Designing a minibinder against a sigma-54 factor interaction domain protein

The starting design is a 74-residue minibinder that lays two helices and their connecting loop against a sigma-54 factor interaction domain-containing protein from an Acidobacteriota bacterium. All structures and outcomes here are computed predictions, not laboratory measurements.

Target sequence: MPAAKKHPELKDFVRTKNDSMRALLQTVEKVLDHDVNVFILGESGVGKDYFAEAIHSCGKRREKPLVRIDCAAIPADLFEAEIFGFEKGTFTDAVARKAGKLEMAHGGTVYFDAVTSLTANLQAKLLRAIQDKSFTRLGGHEAISFDARIVSSSSTAVESLRNDLLYRINVVTLTIPPLRERREDIPQLARMFVARRKHGIDDAAMQMLMEHRWPGNIRELRNAIDRAVLLEETDVITPNALPSFTSDPVESAAEQQWTLEQLEARYIREVLRQTRNNYSRAAEILGINRKTLLEKRRKYGIE

Starting design: GREELLRQKAEADEENVAEDKAYAEKVQALHSPESDLSSEEIGREEHRLKKANDAFDRVYLARADELDRQIAAA

Predicted complex (target, then binder):
Amino acid sequence: MPAAKKHPELKDFVRTKNDSMRALLQTVEKVLDHDVNVFILGESGVGKDYFAEAIHSCGKRREKPLVRIDCAAIPADLFEAEIFGFEKGTFTDAVARKAGKLEMAHGGTVYFDAVTSLTANLQAKLLRAIQDKSFTRLGGHEAISFDARIVSSSSTAVESLRNDLLYRINVVTLTIPPLRERREDIPQLARMFVARRKHGIDDAAMQMLMEHRWPGNIRELRNAIDRAVLLEETDVITPNALPSFTSDPVESAAEQQWTLEQLEARYIREVLRQTRNNYSRAAEILGINRKTLLEKRRKYGIE
Amino acid sequence: GREELLRQKAEADEENVAEDKAYAEKVQALHSPESDLSSEEIGREEHRLKKANDAFDRVYLARADELDRQIAAA
């Protein structure tokens, strides 16, 4: 007889060379077999949904439902009906009773994605259900029990949450660093996203991936790789298949609020480098006389 | 009067938030990387803390519901 199927382990979901991520994973390991409420913080695209799934799949309720509630996507006026369900006739088009998402999560895990998107009123209603460990459908009177592990997430600071709700859903906080703070993980993430669709990523392309700030984090990286796989004509991803991460140098300087002197100094340095410190040739390129160039070199501390 | 009942409700609510905060901090520490406890020890301590917090919560909810009824009647 074959051995019983083993459940997934956390290492199957997340591998990292980053110390902050390792510390995070140590905390996650300790929560897996307990029903403690977990709150996942991190920028958009850092993989909060992936972590919520990992906690459920590696935890003791892994054989029970995982019910996701996207608090940002559900219109506020429909949130109660979606979460708590409704009885027949509660409103126009309520042609039959409907079980809500909390009822569907009973025994398992409920994941409140972007929980800070809830209005104060909806936070209060959610809090009461959590406190009572029960709720009623809209238009109904039957108390419906729910016993679910609560995982919540937000990409924004939690100041918009009521303190009474905050401390009931955020018992253990997991903060996922942005990709720019775990750059050593980029090569393995990029190779994972390439998978078997190409034979790899050349060194120049990898350097581009390592230098970009990734404001969209892992989601942005995945999208860039998916596009590169589609566009690349060779066996490996080259720089030509990647989006340009570099903006116009003048536009970049303006966005960073450089002074004219800062821009000028950088340009003079580059022209001197290209002409190998041939001051007559550099001055000709820069459109100034040699004396002026020497004065500017001293002024800006250029070698 | 109504004003005293509202004050008592606010005090009870603040006490509840403080208790839940203290509970969360203790549980966070159990799960920190610096914790030397085994998974079994964490589970026993977390269970004990949760039982105490649940007991506090039951008392608070009963009191809060009673105060809400009295406030509505005033």

The binder's first helix runs along the target's Y167, R168 and V171. Its loop rests by target K30, V31 and H34, and its second helix returns past target H34, K133 and Q131. Each candidate makes substitutions in the binder and is compared with the working design, the best so far.

With V17->A + D20->Y, predicted affinity is about unchanged. The smaller alanine keeps target D164 and Y167 but loses N163. Tyrosine trades a salt bridge to target R168 for packing against it and Y167, so gains and losses may cancel.

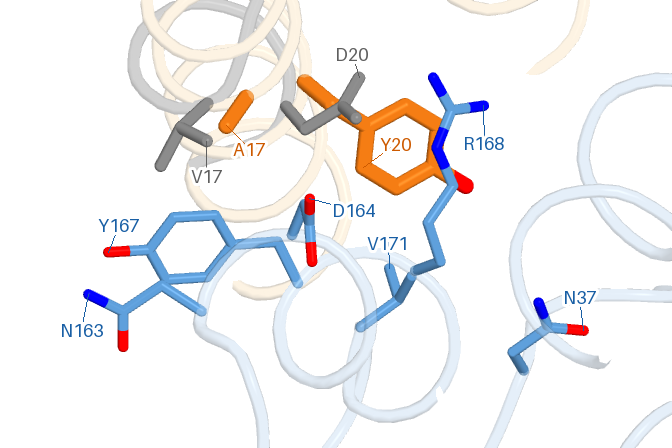
V17->A + D20->Y near target N163, D164, Y167 and R168, with old side chains gray, new ones orange and target residues blue. Here and below, any dashes link polar atoms that lie close in one sampled model; some don't hold up in repeat predictions, and the text doesn't count them.

N16->S + D20->G raises predicted affinity sharply and becomes the working design. Serine hydrogen-bonds to target R168, as asparagine did, and adds a backbone bond. Glycine gives up the salt bridge and hardly meets the target, while binder D57 and L61 gain contacts with target Q131 and R128, respectively. Smaller residues may let the helices settle around R168, though neither substitution can be credited alone.

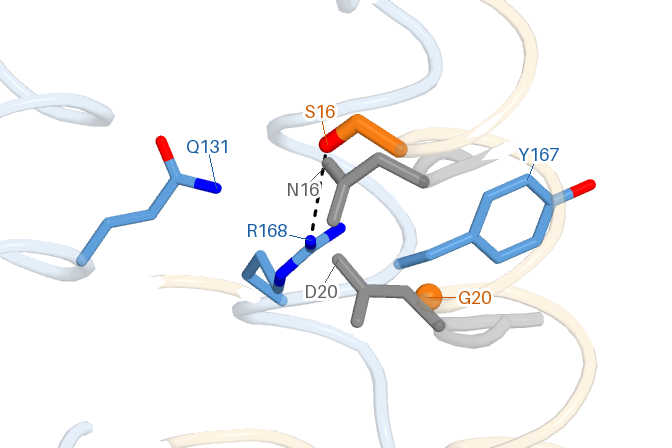
N16->S + D20->G beside target Q131, Y167 and R168.

Predicted affinity falls steeply with K21->L + P33->V, and the model cannot place the binder reliably. Lysine lay against target Y167, while proline only grazed the target helix around Q26. Losing lysine's reach or proline's hold on the loop's shape could be responsible.

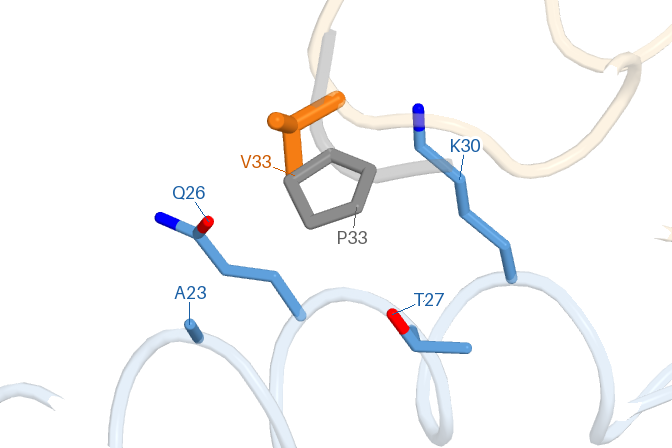
P33->V, overlaid on the earlier pose, near target A23, Q26, T27 and K30.

Y23->F + Y60->F leaves the modelled interface about as good as before. Binder position 23 still packs against target V171, and position 60 still only brushes target Q131. Neither hydroxyl seems to matter much, and the tyrosines stay.

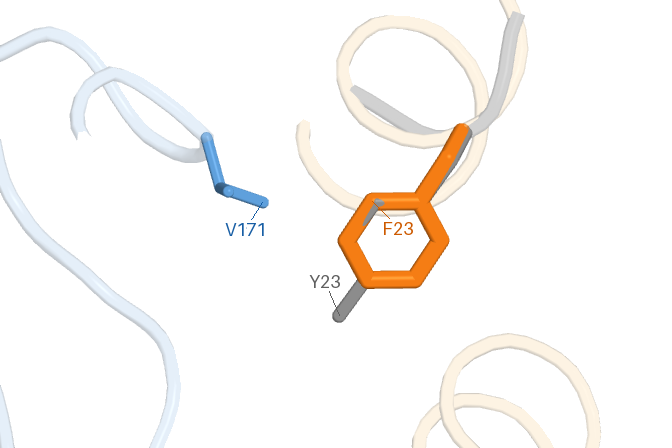
Y23->F next to target V171.

Under S35->A + D57->G, the modelled interface deteriorates badly, leaving no dependable pose. Serine's backbone hydrogen-bonded to target K30. Aspartate bonded to target Q131 and formed a salt bridge with R168, neither of which glycine has a side chain to do. That loss is a plausible cause, but the loop change may contribute.

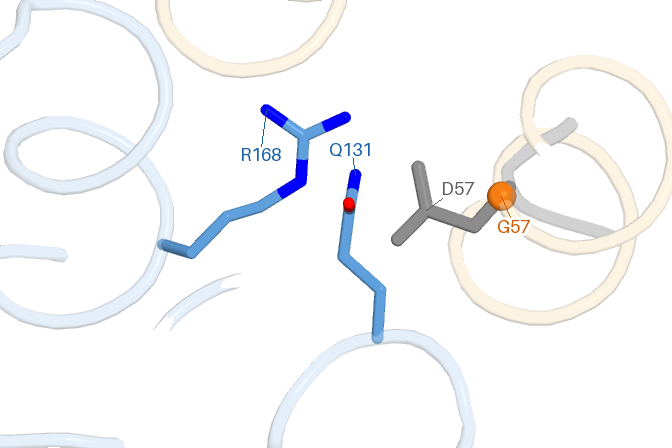
D57->G, overlaid on the earlier pose, with target Q131 and R168.

S35->L + L61->F brings a large fall in predicted affinity, and the binder's position becomes uncertain. Leucine 61 fitted against target R128, Q131 and D132, where a rigid ring may be too bulky. Both candidates that replace binder S35 fare poorly, so serine may also support the loop, though it is never changed alone.

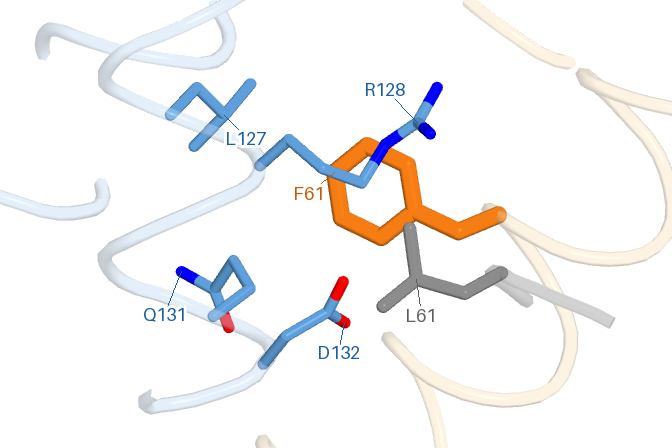
L61->F among target L127, R128, Q131 and D132.

For G43->H + D54->W, predicted affinity drops a long way, with no trustworthy placement. Tryptophan removes a salt bridge to target K133, and histidine adds bulk where glycine sat just within reach of target H34. Lost charge pairing or crowding could explain it.

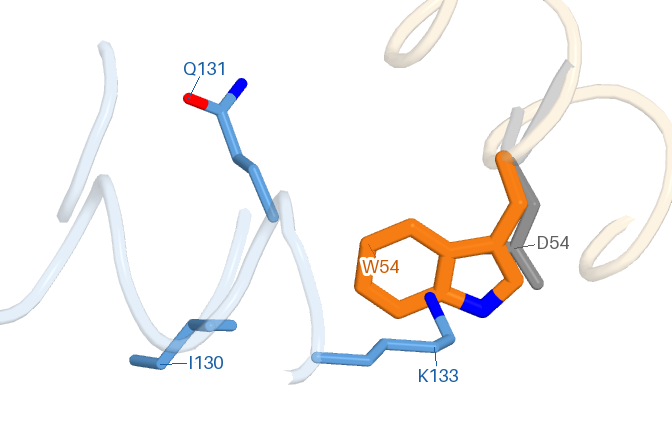
D54->W, overlaid on the earlier pose, by target I130, Q131 and K133.

V27->I lowers predicted affinity. Isoleucine keeps target V171 and reaches V36 too, but binder Q28 loses its hydrogen bond to the backbone of target T173. The extra carbon may nudge the helix out of position.

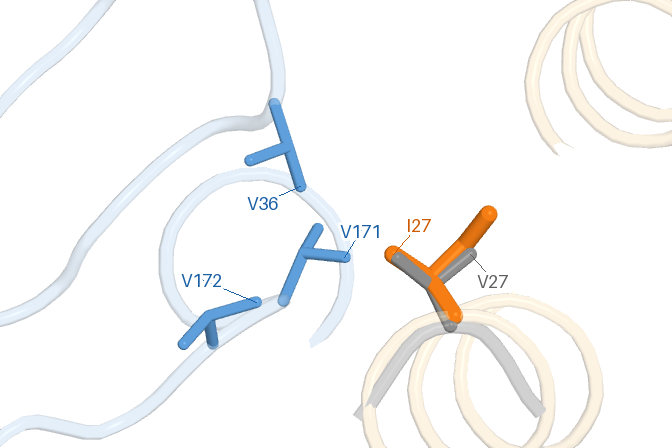
V27->I facing target V36, V171 and V172.

The modelled interface deteriorates with L30->F + D65->E. Binder position 30 remains on the fringe of target K30, and glutamate preserves aspartate's salt bridge to target R128. These contacts do not account for the decline.

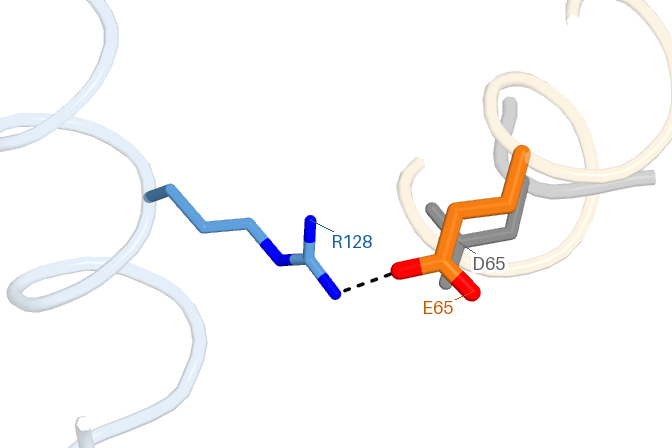
D65->E alongside target R128.

Y23->W sends predicted affinity far down. Tryptophan retains target V171 and extends to R168, while the hydrogen bonds from binder S16 to R168 and from binder Q28 to target T173 disappear. Since phenylalanine was tolerated here, the larger double ring probably disturbs how the first helix sits.

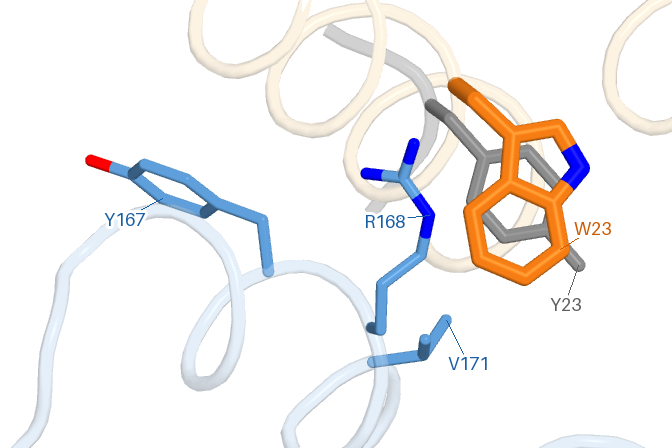
Y23->W near target Y167, R168 and V171.

Q28->E + Y60->F makes the modelled interface much worse, and no convincing pose emerges. Binder position 60 had little contact, and its phenylalanine was tolerated earlier, so suspicion falls on the glutamate. Glutamine's amide hydrogen-bonded to the backbone of target T173, whereas glutamate brings a charge and cannot donate such a bond.

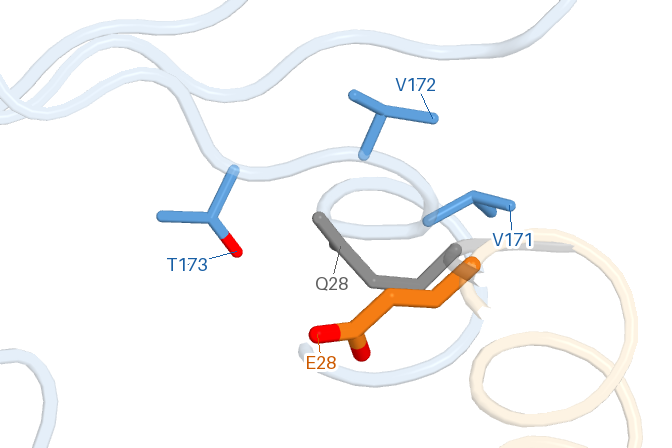
Q28->E, overlaid on the earlier pose, beside target V171, V172 and T173.

Predicted affinity falls with D57->E. Glutamate still bonds to and packs against target Q131, but the salt bridge to target R168 is gone, as is binder S16's backbone bond to that arginine. The charge is the same, so aspartate's shorter length appears to matter.

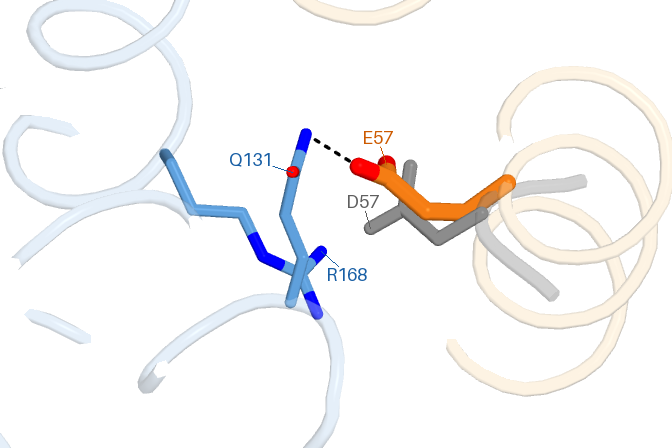
D57->E with target Q131 and R168.

With E46->F, predicted affinity rises, and the substitution joins the working design. Glutamate packed against target H34 and V36 and hydrogen-bonded to V36's backbone. Phenylalanine gives up that bond but spans target H34, D35 and V36, and binder H31 now touches V36 too. A broad nonpolar face seems to suit this target loop better than a carboxylate.

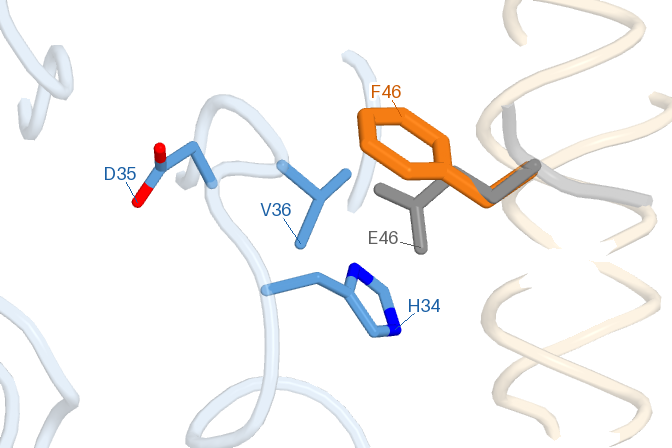
E46->F against target H34, D35 and V36.

V59->G makes no real difference to predicted affinity and is not kept. Neither valine nor glycine has lasting contact with the target, which probably explains the indifference.

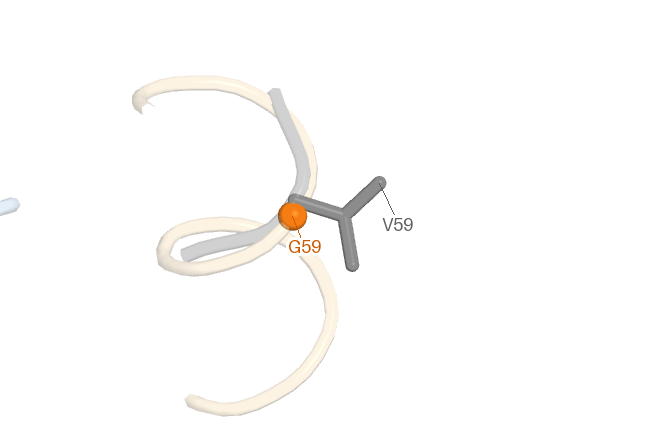
V59->G, with no target residue near enough to draw.

The modelled interface improves with H31->F + N53->L, and both are kept. Phenylalanine fills histidine's place among target K30, V31, H34, V36 and V172, without the hydrogen bonds to T27 and H34. Leucine packs against target R168, which asparagine only skimmed. A greasier ring may suit the valines, and leucine may suit arginine's carbon chain, but their contributions cannot be separated.

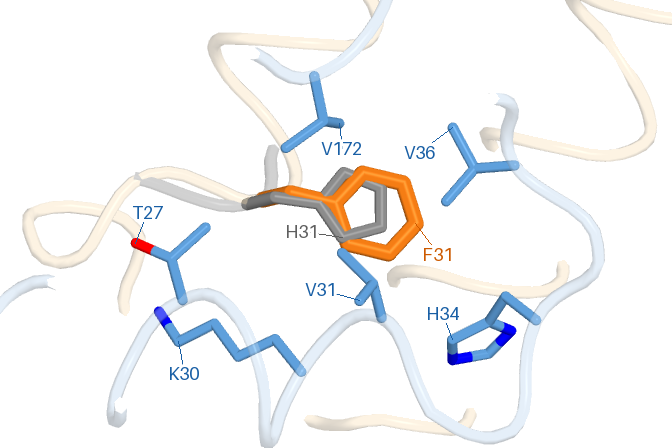
H31->F amid target T27, K30, V31, H34, V36 and V172.

That candidate is the best overall. It carries N16->S + D20->G + E46->F + H31->F + N53->L, with a confidently modelled interface and predicted affinity far above the start.

Final design: GREELLRQKAEADEESVAEGKAYAEKVQALFSPESDLSSEEIGREFHRLKKALDAFDRVYLARADELDRQIAAA

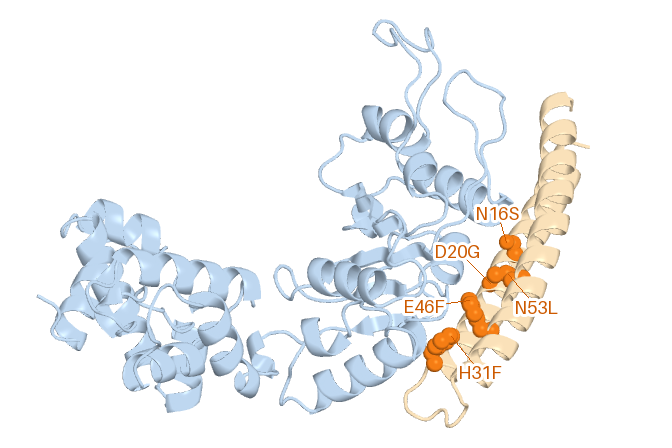
The whole final complex, with the target pale blue, the binder pale orange and side chains that differ from the start as orange spheres.

The predictions favor a binder that covers two regions of this target. Around target V31, H34, V36 and V172, they favor phenylalanine at binder positions 46 and 31, with valine at 27 and a single aromatic ring at 23 against target V171. Around target R168, they favor small residues at binder positions 16 and 20, leucine at 53, and an aspartate at 57 that also reaches target Q131. The preferences at 16, 20, 31 and 53 come from paired substitutions.

Binder V17 and K21 cover target Y167, L61 packs by target Q131, and D54 and D65 pair with target K133 and R128. These look worth retaining, as do binder Q28, P33 and S35, although the evidence again comes from pairs. The clearest things to avoid are tryptophan at binder position 23, isoleucine at 27 and glutamate at 57, each of which lowers predicted affinity on its own.